User: A tyrosine heads a run of aromatic residues along one helix of my target, a polymerase beta nucleotidyltransferase domain-containing protein from Bacteroidota.

Target: MQLLQTHINQLTQACRAHQVEELYAFGSILTDKFTDESDVDLIVSIEANDPMDYAEHYFELKFEIERILDRGIDLLEAKAVKNPLFEKVVNQEKRVVYAKENKRVA

Starting minibinder: MNEPPYSIDEAKRMAREKVPDPELGEELYDFLEEMRPEAEKDPFISFFVLAIGLLLIFKGKKGMPKRKFRRILREGRRPIKRQARIRDYQ

This is the structural model for those sequences.
């Protein structure tokens, strides 16, 4: 998790640039099994209904995060994580990396 | 879930007809057929597979580098396969 916090400003800007609603970390990065050679497991929700816009944001985000973290990532779509047992485990373990603010506060 | 805008068979035809580099068109054609079994099992995987196809067909002909086209095909397989395994997780 420290790796993500070190780069949190860059990650936040990447998420804003690609219409991300939420980005979560899960898997080995949250455990003592995470190494310098580990891929980073992320789950994303992207706010785009047009297929080409969605794919463009997805890949540009993926490639930008890989540049920021200097390592490969597994970037899963939240809408594709539909297994109830898997969702239960992930929801207990996942950590928020980015969440879009839903309202403007003065 | 959004419904896919085209069928996989329509996207395969477009890969051969509209991608200017015929080698890249065949690579996209093969990708679409390879991912078909998983796309038929899950509406979002279907949406994502077709989204990749449309991106490469329409943005690819606007001068996308061959390396980026191939990188998208390679890196697009990874989440599809992992998300399919998650669907079947017991």
């Amino acid at each position: 998790m420290q790796l993500l916090q070190t780069h949190i400003n860059q990650l936040t800007q990447a998420c804003r640039a690609h219409q991300v609603e939420e980005l979560y970390a899960f898997g080995s990065i949250l455990t003592d099994k995470f190494t310098d050679e580990s891929d980073v497991d992320l789950i994303v929700s992207i706010e785009a209904n047009d297929p080409m816009d969605y794919a463009e944001h997805y890949f540009e985000l993926k490639f930008e995060i890989e540049r920021i973290l200097d390592r490969g990532i597994d970037l899963l779509e939240a809408k594709a994580v539909k297994n109830p047992l898997f969702e239960k485990v992930v929801n207990q373990e996942k950590r928020v990396v980015y969440a879009k603010e839903n309202k403007r506060v003065a | 879930m959004n419904e896919p805008p085209y069928s996989i068979d329509e996207a395969k035809r477009m890969a051969r007809e509209k991608v200017p580099d015929p080698e890249l068109g065949e690579e996209l054609y093969d990708f679409l057929e390879e991912m078909r079994p998983e796309a038929e099992k899950d509406p979002f995987i279907s949406f994502f597979v077709l989204a990749i196809g449309l991106l490469l067909i329409f943005k690819g002909k606007k001068g996308m580098p061959k390396r980026k086209f191939r990188r998208i095909l390679r890196e697009g397989r990874r989440p599809i396969k992992r998300q399919a395994r998650i669907r079947d997780y017991q």

Each mutant carries replacements in the binder and is compared with the best design so far, initially this one. Would serine in place of Asn2, with threonine in place of Tyr89, be a gain or a loss for binding?

Reply: A predicted loss. All structures and binding changes here are computed, not observed. Position 2 makes no lasting contact either way. Tyr89 lies against the target's Asn83, Leu85 and Phe86, while threonine only grazes Asn83, which probably explains it.

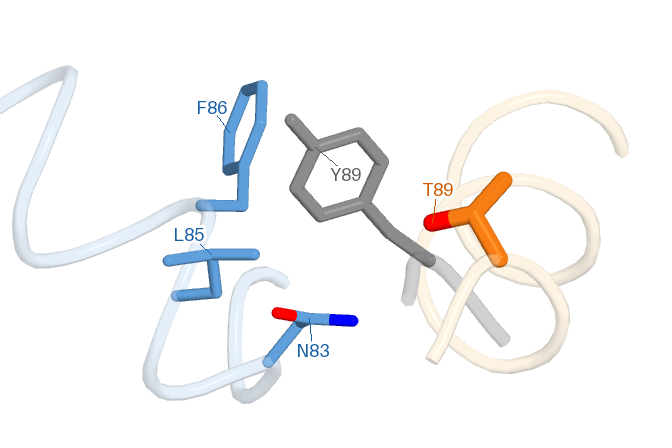
Threonine in place of Tyr89 near target Asn83, Leu85 and Phe86, with the old side chain gray, the new orange and target residues blue. Here and below, any dashes link polar atoms that lie close in one sampled model; a bond that most other predictions lack is treated as absent in the text.

User: What's the effect of arginine in place of Gly76 and phenylalanine in place of Gln83?

Reply: Negative, and strongly so in the prediction. In the binder's fourth helix, Gly76 skims target Phe59, and Gln83 meets target Leu76 and Ala80 and hydrogen-bonds to the Glu77 backbone. The larger residues may not fit, but the mutant has no reliable pose to show it.

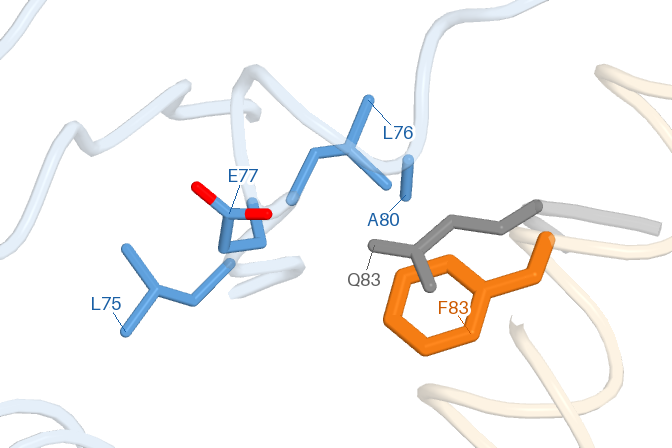
Phenylalanine in place of Gln83, by target Leu76, Glu77 and Ala80.

User: Does the mutant with tryptophan in place of Arg71 and proline in place of Glu75 lose affinity?

Reply: Yes, much predicted affinity is lost, and its placement is uncertain. The original residues rest on target Phe63 and form salt bridges, Arg71 with target Glu66 and Glu75 with target Lys62. Both charges go, and proline may disrupt the helix.

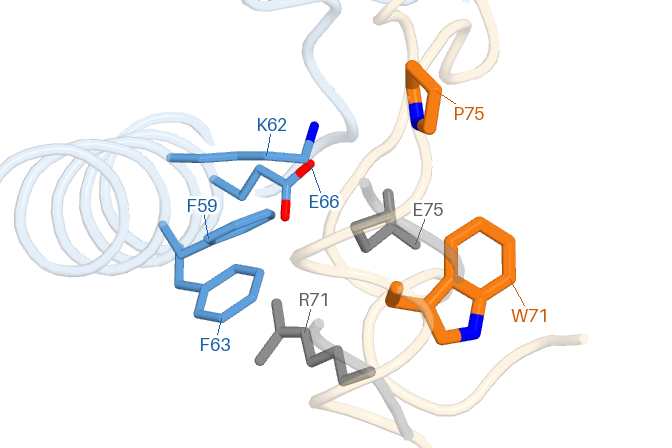
Tryptophan in place of Arg71 and proline in place of Glu75, overlaid on the earlier pose by target Lys62, Phe63 and Glu66.

User: What do leucine in place of Phe48 and glycine in place of Leu54 do to affinity?

Reply: They lower it, by prediction. Phe48, in the binder's third helix, nestles against target Tyr54, Tyr58 and Phe59; leucine only brushes target Glu77. Glycine gives up most of Leu54's contact with target Met52. Either loss could matter.

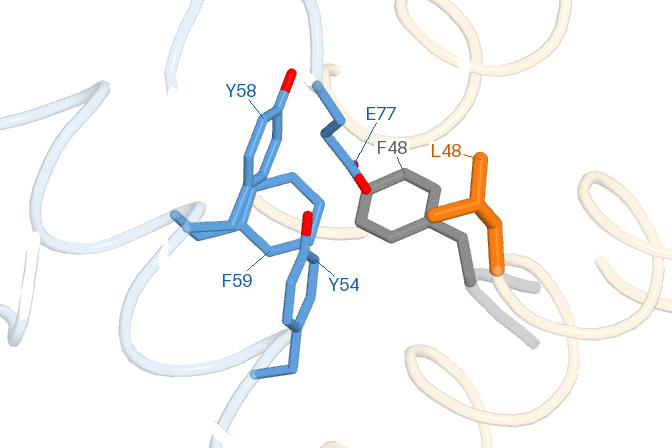
Leucine in place of Phe48, by target Tyr54, Tyr58, Phe59 and Glu77.

User: True or false: with histidine in place of Arg82 and leucine in place of Ile86, it binds less tightly.

Reply: True, as modelled. Arg82 forms salt bridges with target Asp41 and Asp74; histidine, shorter and mostly neutral, forms neither. Leucine still meets target Phe86 but drops a backbone hydrogen bond to target Asn83.

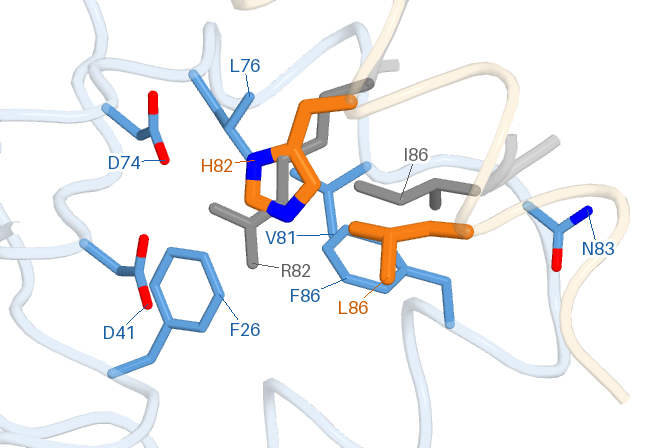
Histidine in place of Arg82 and leucine in place of Ile86, by target Asp41, Asp74, Asn83 and Phe86.

User: Comment on whether serine in place of Phe48, with alanine in place of Leu54, favours binding.

Reply: The pair strongly disfavours predicted binding. Small, polar serine leaves the target's aromatic cluster untouched, alanine hardly reaches target Met52, and the binder shifts. Losing the ring looks a likely cause.

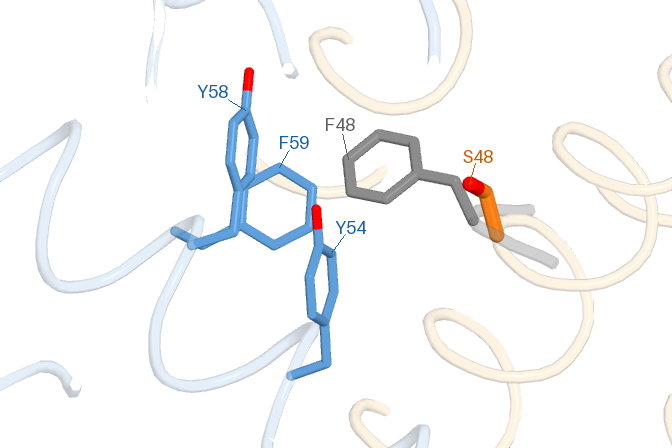
Serine in place of Phe48, by target Tyr54, Tyr58 and Phe59.

User: Would leucine in place of Ile52 and proline in place of Phe58 be a gain or a loss?

Reply: A large predicted loss, with no dependable pose. Ile52 contacts target Phe59, and Phe58 covers target Met52. Proline removes that ring and may distort the third helix.

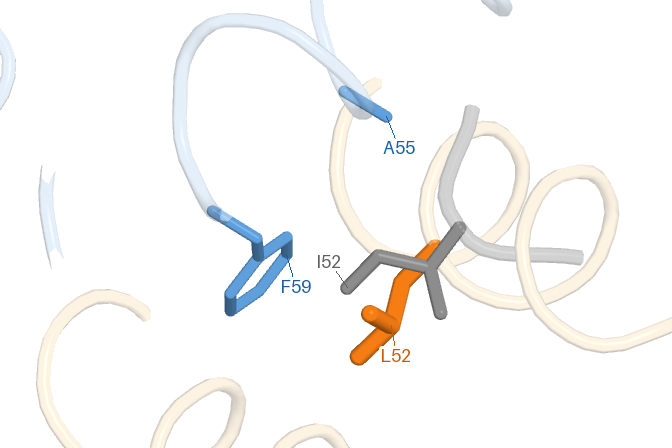
Leucine in place of Ile52, by target Ala55 and Phe59.

User: What's the effect of tyrosine in place of Phe44 and asparagine in place of Ile72?

Reply: Negative, by a wide computed margin. Phe44 sits among target Tyr54, Glu77, Lys79 and Ala80; tyrosine keeps only Lys79. Asparagine loses Ile72's hold on target Phe59 and Phe63. Both add polarity where nonpolar contact seems preferred.

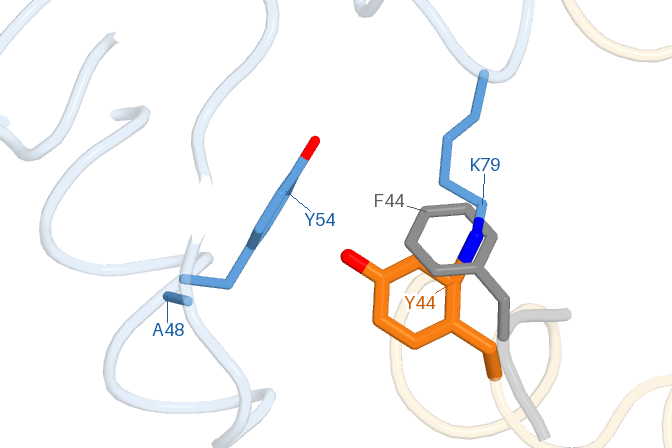
Tyrosine in place of Phe44, by target Tyr54 and Lys79, with the old binder overlaid on the new pose.

User: Is affinity lost with glutamate in place of Lys59 and alanine in place of Ile86?

Reply: Yes, predicted affinity falls. Lys59's salt bridge with target Glu56 becomes a meeting of like charges. Alanine retains contact with target Asn83 and Phe86, so repulsion is the likelier cause.

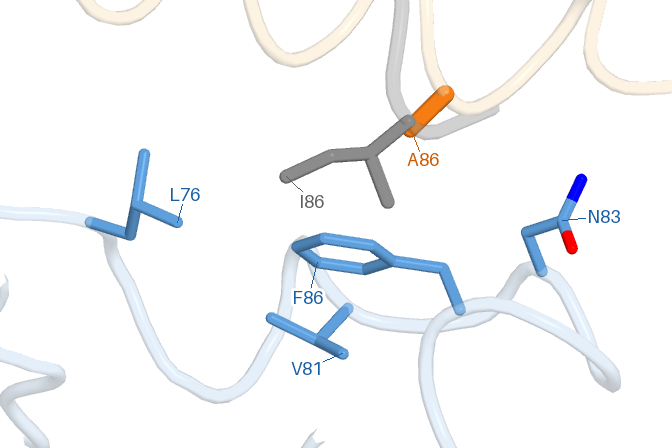
Alanine in place of Ile86, by target Leu76, Asn83 and Phe86.

User: What do valine in place of Leu54 and histidine in place of Arg82 do to affinity?

Reply: They lower it sharply in the prediction. Valine still reaches target Met52, but histidine again forfeits both aspartate bridges, and two backbone hydrogen bonds to target Asn83 disappear. The recurrence suggests position 82 needs its charge.

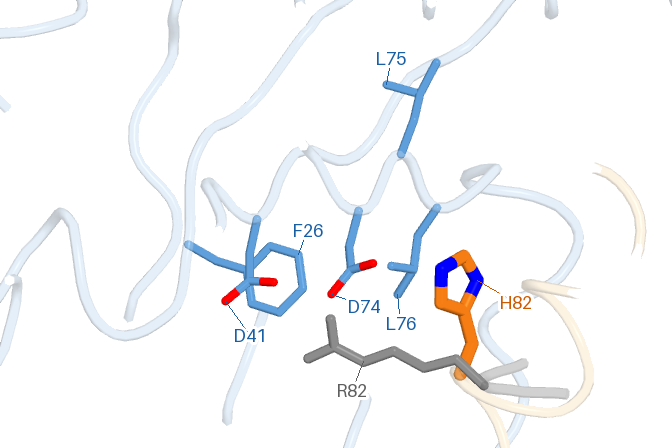
Histidine in place of Arg82, by target Asp41, Asp74 and Leu76.

User: True or false: with threonine in place of Ile52 and methionine in place of Gln83, it binds less tightly.

Reply: False; it is predicted to bind more tightly and becomes the best design so far. Threonine keeps the contact with target Phe59. Methionine keeps target Ala80 but loses Leu76 and the Glu77 hydrogen bond, while binder Pro79 now meets target Tyr58. These contacts don't clearly explain the gain.

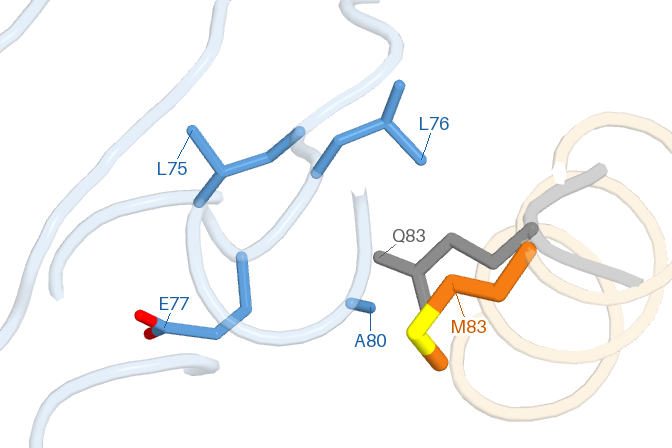
Methionine in place of Gln83, by target Leu76, Glu77 and Ala80.

User: Do tryptophan in place of Phe58 and phenylalanine in place of Ile86 favour binding?

Reply: They disfavour it, as computed. Tryptophan still covers target Met52. Ile86 now touches target Leu76, Val81 and Phe86; phenylalanine keeps only Phe86, though it adds a backbone bond to target Asn83. Binder Tyr89 loses contacts too, perhaps displaced by the ring.

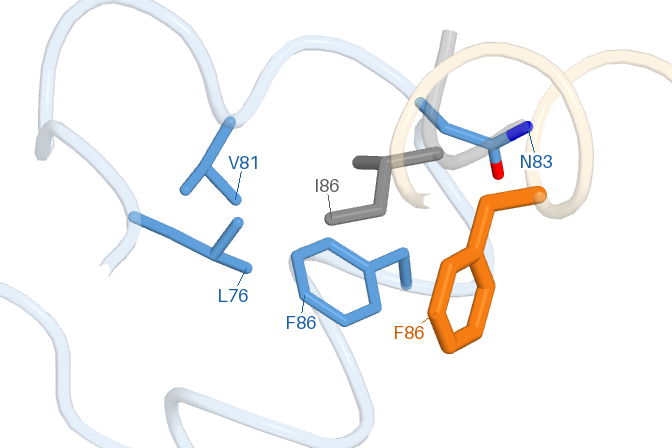
Phenylalanine in place of Ile86, by target Leu76, Val81, Asn83 and Phe86.

User: Would alanine in place of Leu54 and threonine in place of Pro79 be a gain or a loss?

Reply: A predicted gain, making this the best design so far. Threonine keeps proline's contact with target Tyr58, adds a hydrogen bond to it, and may suit the helix better. Alanine scarcely reaches target Met52, but binder Leu55 takes up that contact. Leu54 thus seems dispensable, pointing to Phe48 in the earlier paired losses.

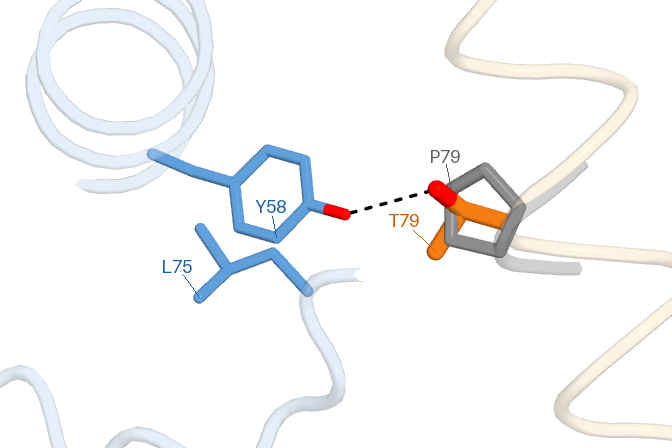
Threonine in place of Pro79, by target Tyr58 and Leu75.

User: What's the effect of aspartate in place of Phe44 and tryptophan in place of Ala51?

Reply: Negative, heavily so in the prediction. Aspartate trades Phe44's packing for a salt bridge with target Lys82. Tryptophan extends from target Pro51 to Met52, but binder Phe47 and Phe48 both leave target Tyr54. The new contacts apparently cannot repay the aromatic ones.

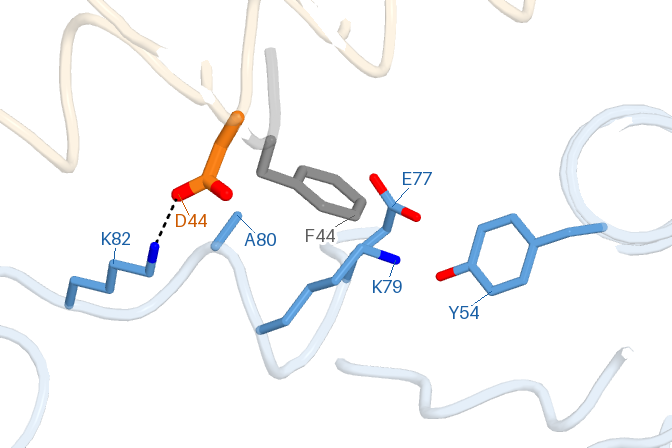
Aspartate in place of Phe44, by target Tyr54, Lys79 and Lys82.

User: Is affinity lost with methionine in place of Ala51 and threonine in place of Tyr89?

Reply: Yes, predicted affinity drops steeply. Methionine leaves target Pro51 for Met52, which binder Leu55 loses, suggesting crowding. Threonine keeps the backbone bond to target Asn83 but not the packing against Leu85 and Phe86.

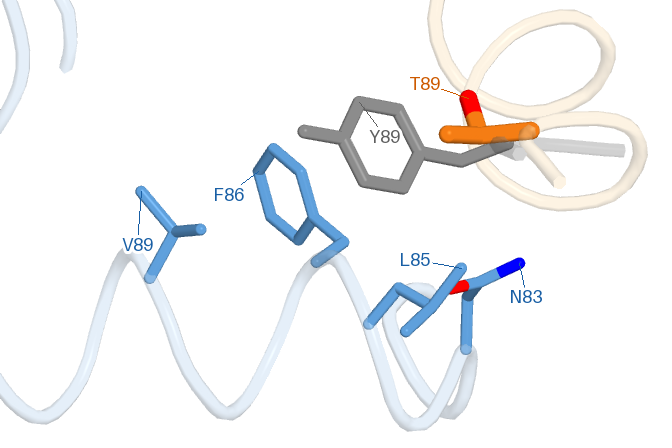
Threonine in place of Tyr89, by target Asn83, Leu85 and Phe86.

User: What do methionine in place of Tyr89 and asparagine in place of Gln90 do to affinity?

Reply: Nothing meaningful; predicted affinity holds steady, and neither is carried forward. Methionine keeps the bond to target Asn83 and still reaches Phe86, so a long nonpolar side chain may suffice. Position 90 only skims target Leu85 either way.

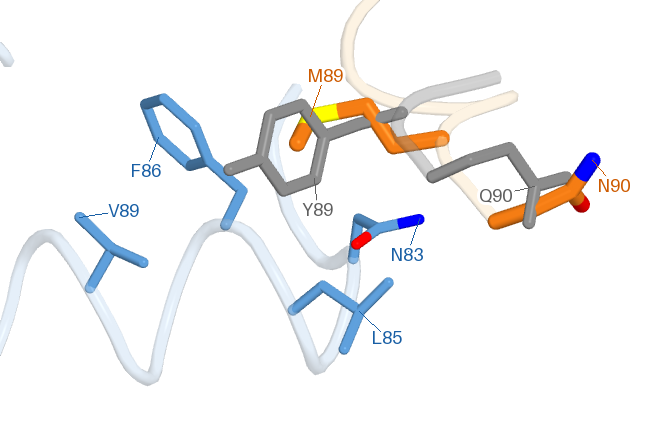
Methionine in place of Tyr89 and asparagine in place of Gln90, by target Asn83, Leu85 and Phe86.

User: True or false: with glutamate in place of Leu55 and lysine in place of Arg82, it binds less tightly.

Reply: True, by prediction. Lysine preserves both aspartate bridges. Glutamate loses target Met52 and puts negative charge beside target Glu56, making it the likelier cause.

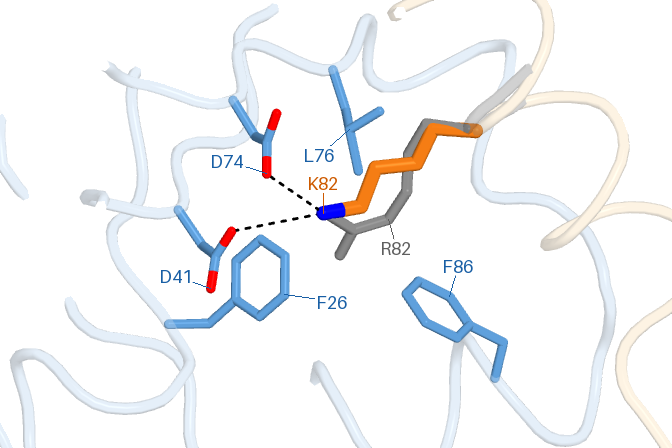
Lysine in place of Arg82, by target Asp41, Asp74 and Leu76.

User: Comment on whether histidine in place of Phe47, with isoleucine in place of Leu55, favours binding.

Reply: The pair greatly disfavours modelled binding. Phe47 lies against target Pro51 and Tyr54, whereas histidine just grazes Pro51. Isoleucine keeps target Ala55 and Glu56 but misses Met52. Binder Phe44 and Phe58 also lose contacts, suggesting the helix seats poorly.

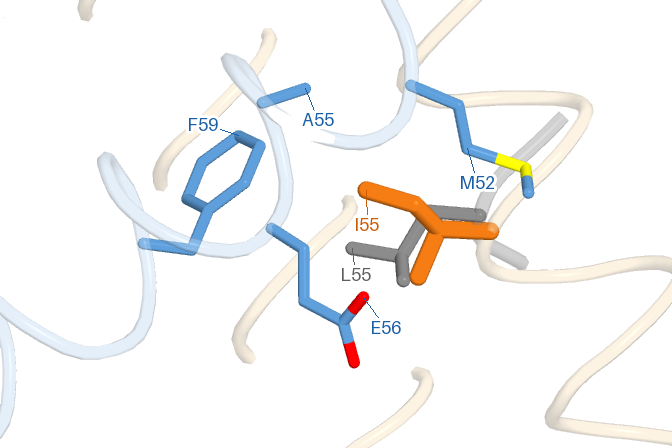
Isoleucine in place of Leu55, by target Met52, Ala55 and Glu56.

User: Which design is best overall?

Reply: The one with Thr52, Ala54, Thr79 and Met83, which has a confidently modelled interface and is predicted to outbind the start.

Final design: MNEPPYSIDEAKRMAREKVPDPELGEELYDFLEEMRPEAEKDPFISFFVLATGALLIFKGKKGMPKRKFRRILREGRRTIKRMARIRDYQ

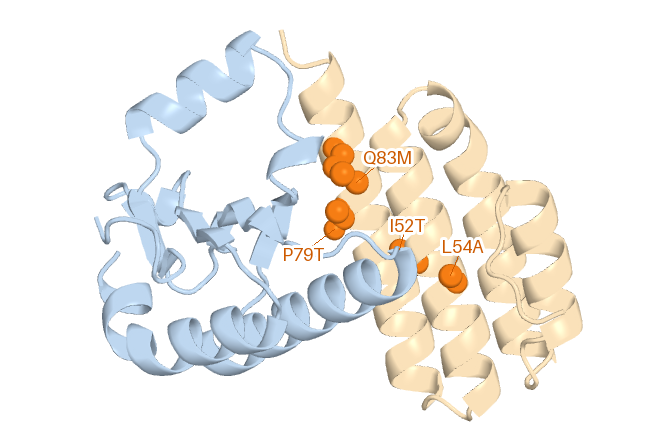
The final complex, target pale blue and binder pale orange, with side chains that differ from the start as orange spheres.

User: What does this target want from a binder?

Reply: Replacements came in pairs, so individual roles are inferred. The predictions favour phenylalanines at binder positions 44, 47 and 48 around target Tyr54, a small residue at 51, leucine at 55 and phenylalanine at 58 over target Met52, and isoleucine at 72 against target Phe59 and Phe63. Threonine at 79 can hydrogen-bond to target Tyr58, while isoleucine at 86 and tyrosine or methionine at 89 cover target Phe86.

They also favour positive charges at binder 59, 71 and 82, facing target Glu56, Glu66 and the Asp41–Asp74 pair. They weigh against acids beside target Glu56, smaller or more polar substitutes for the three phenylalanines, bulk at binder 51 and new prolines in the contacting helices.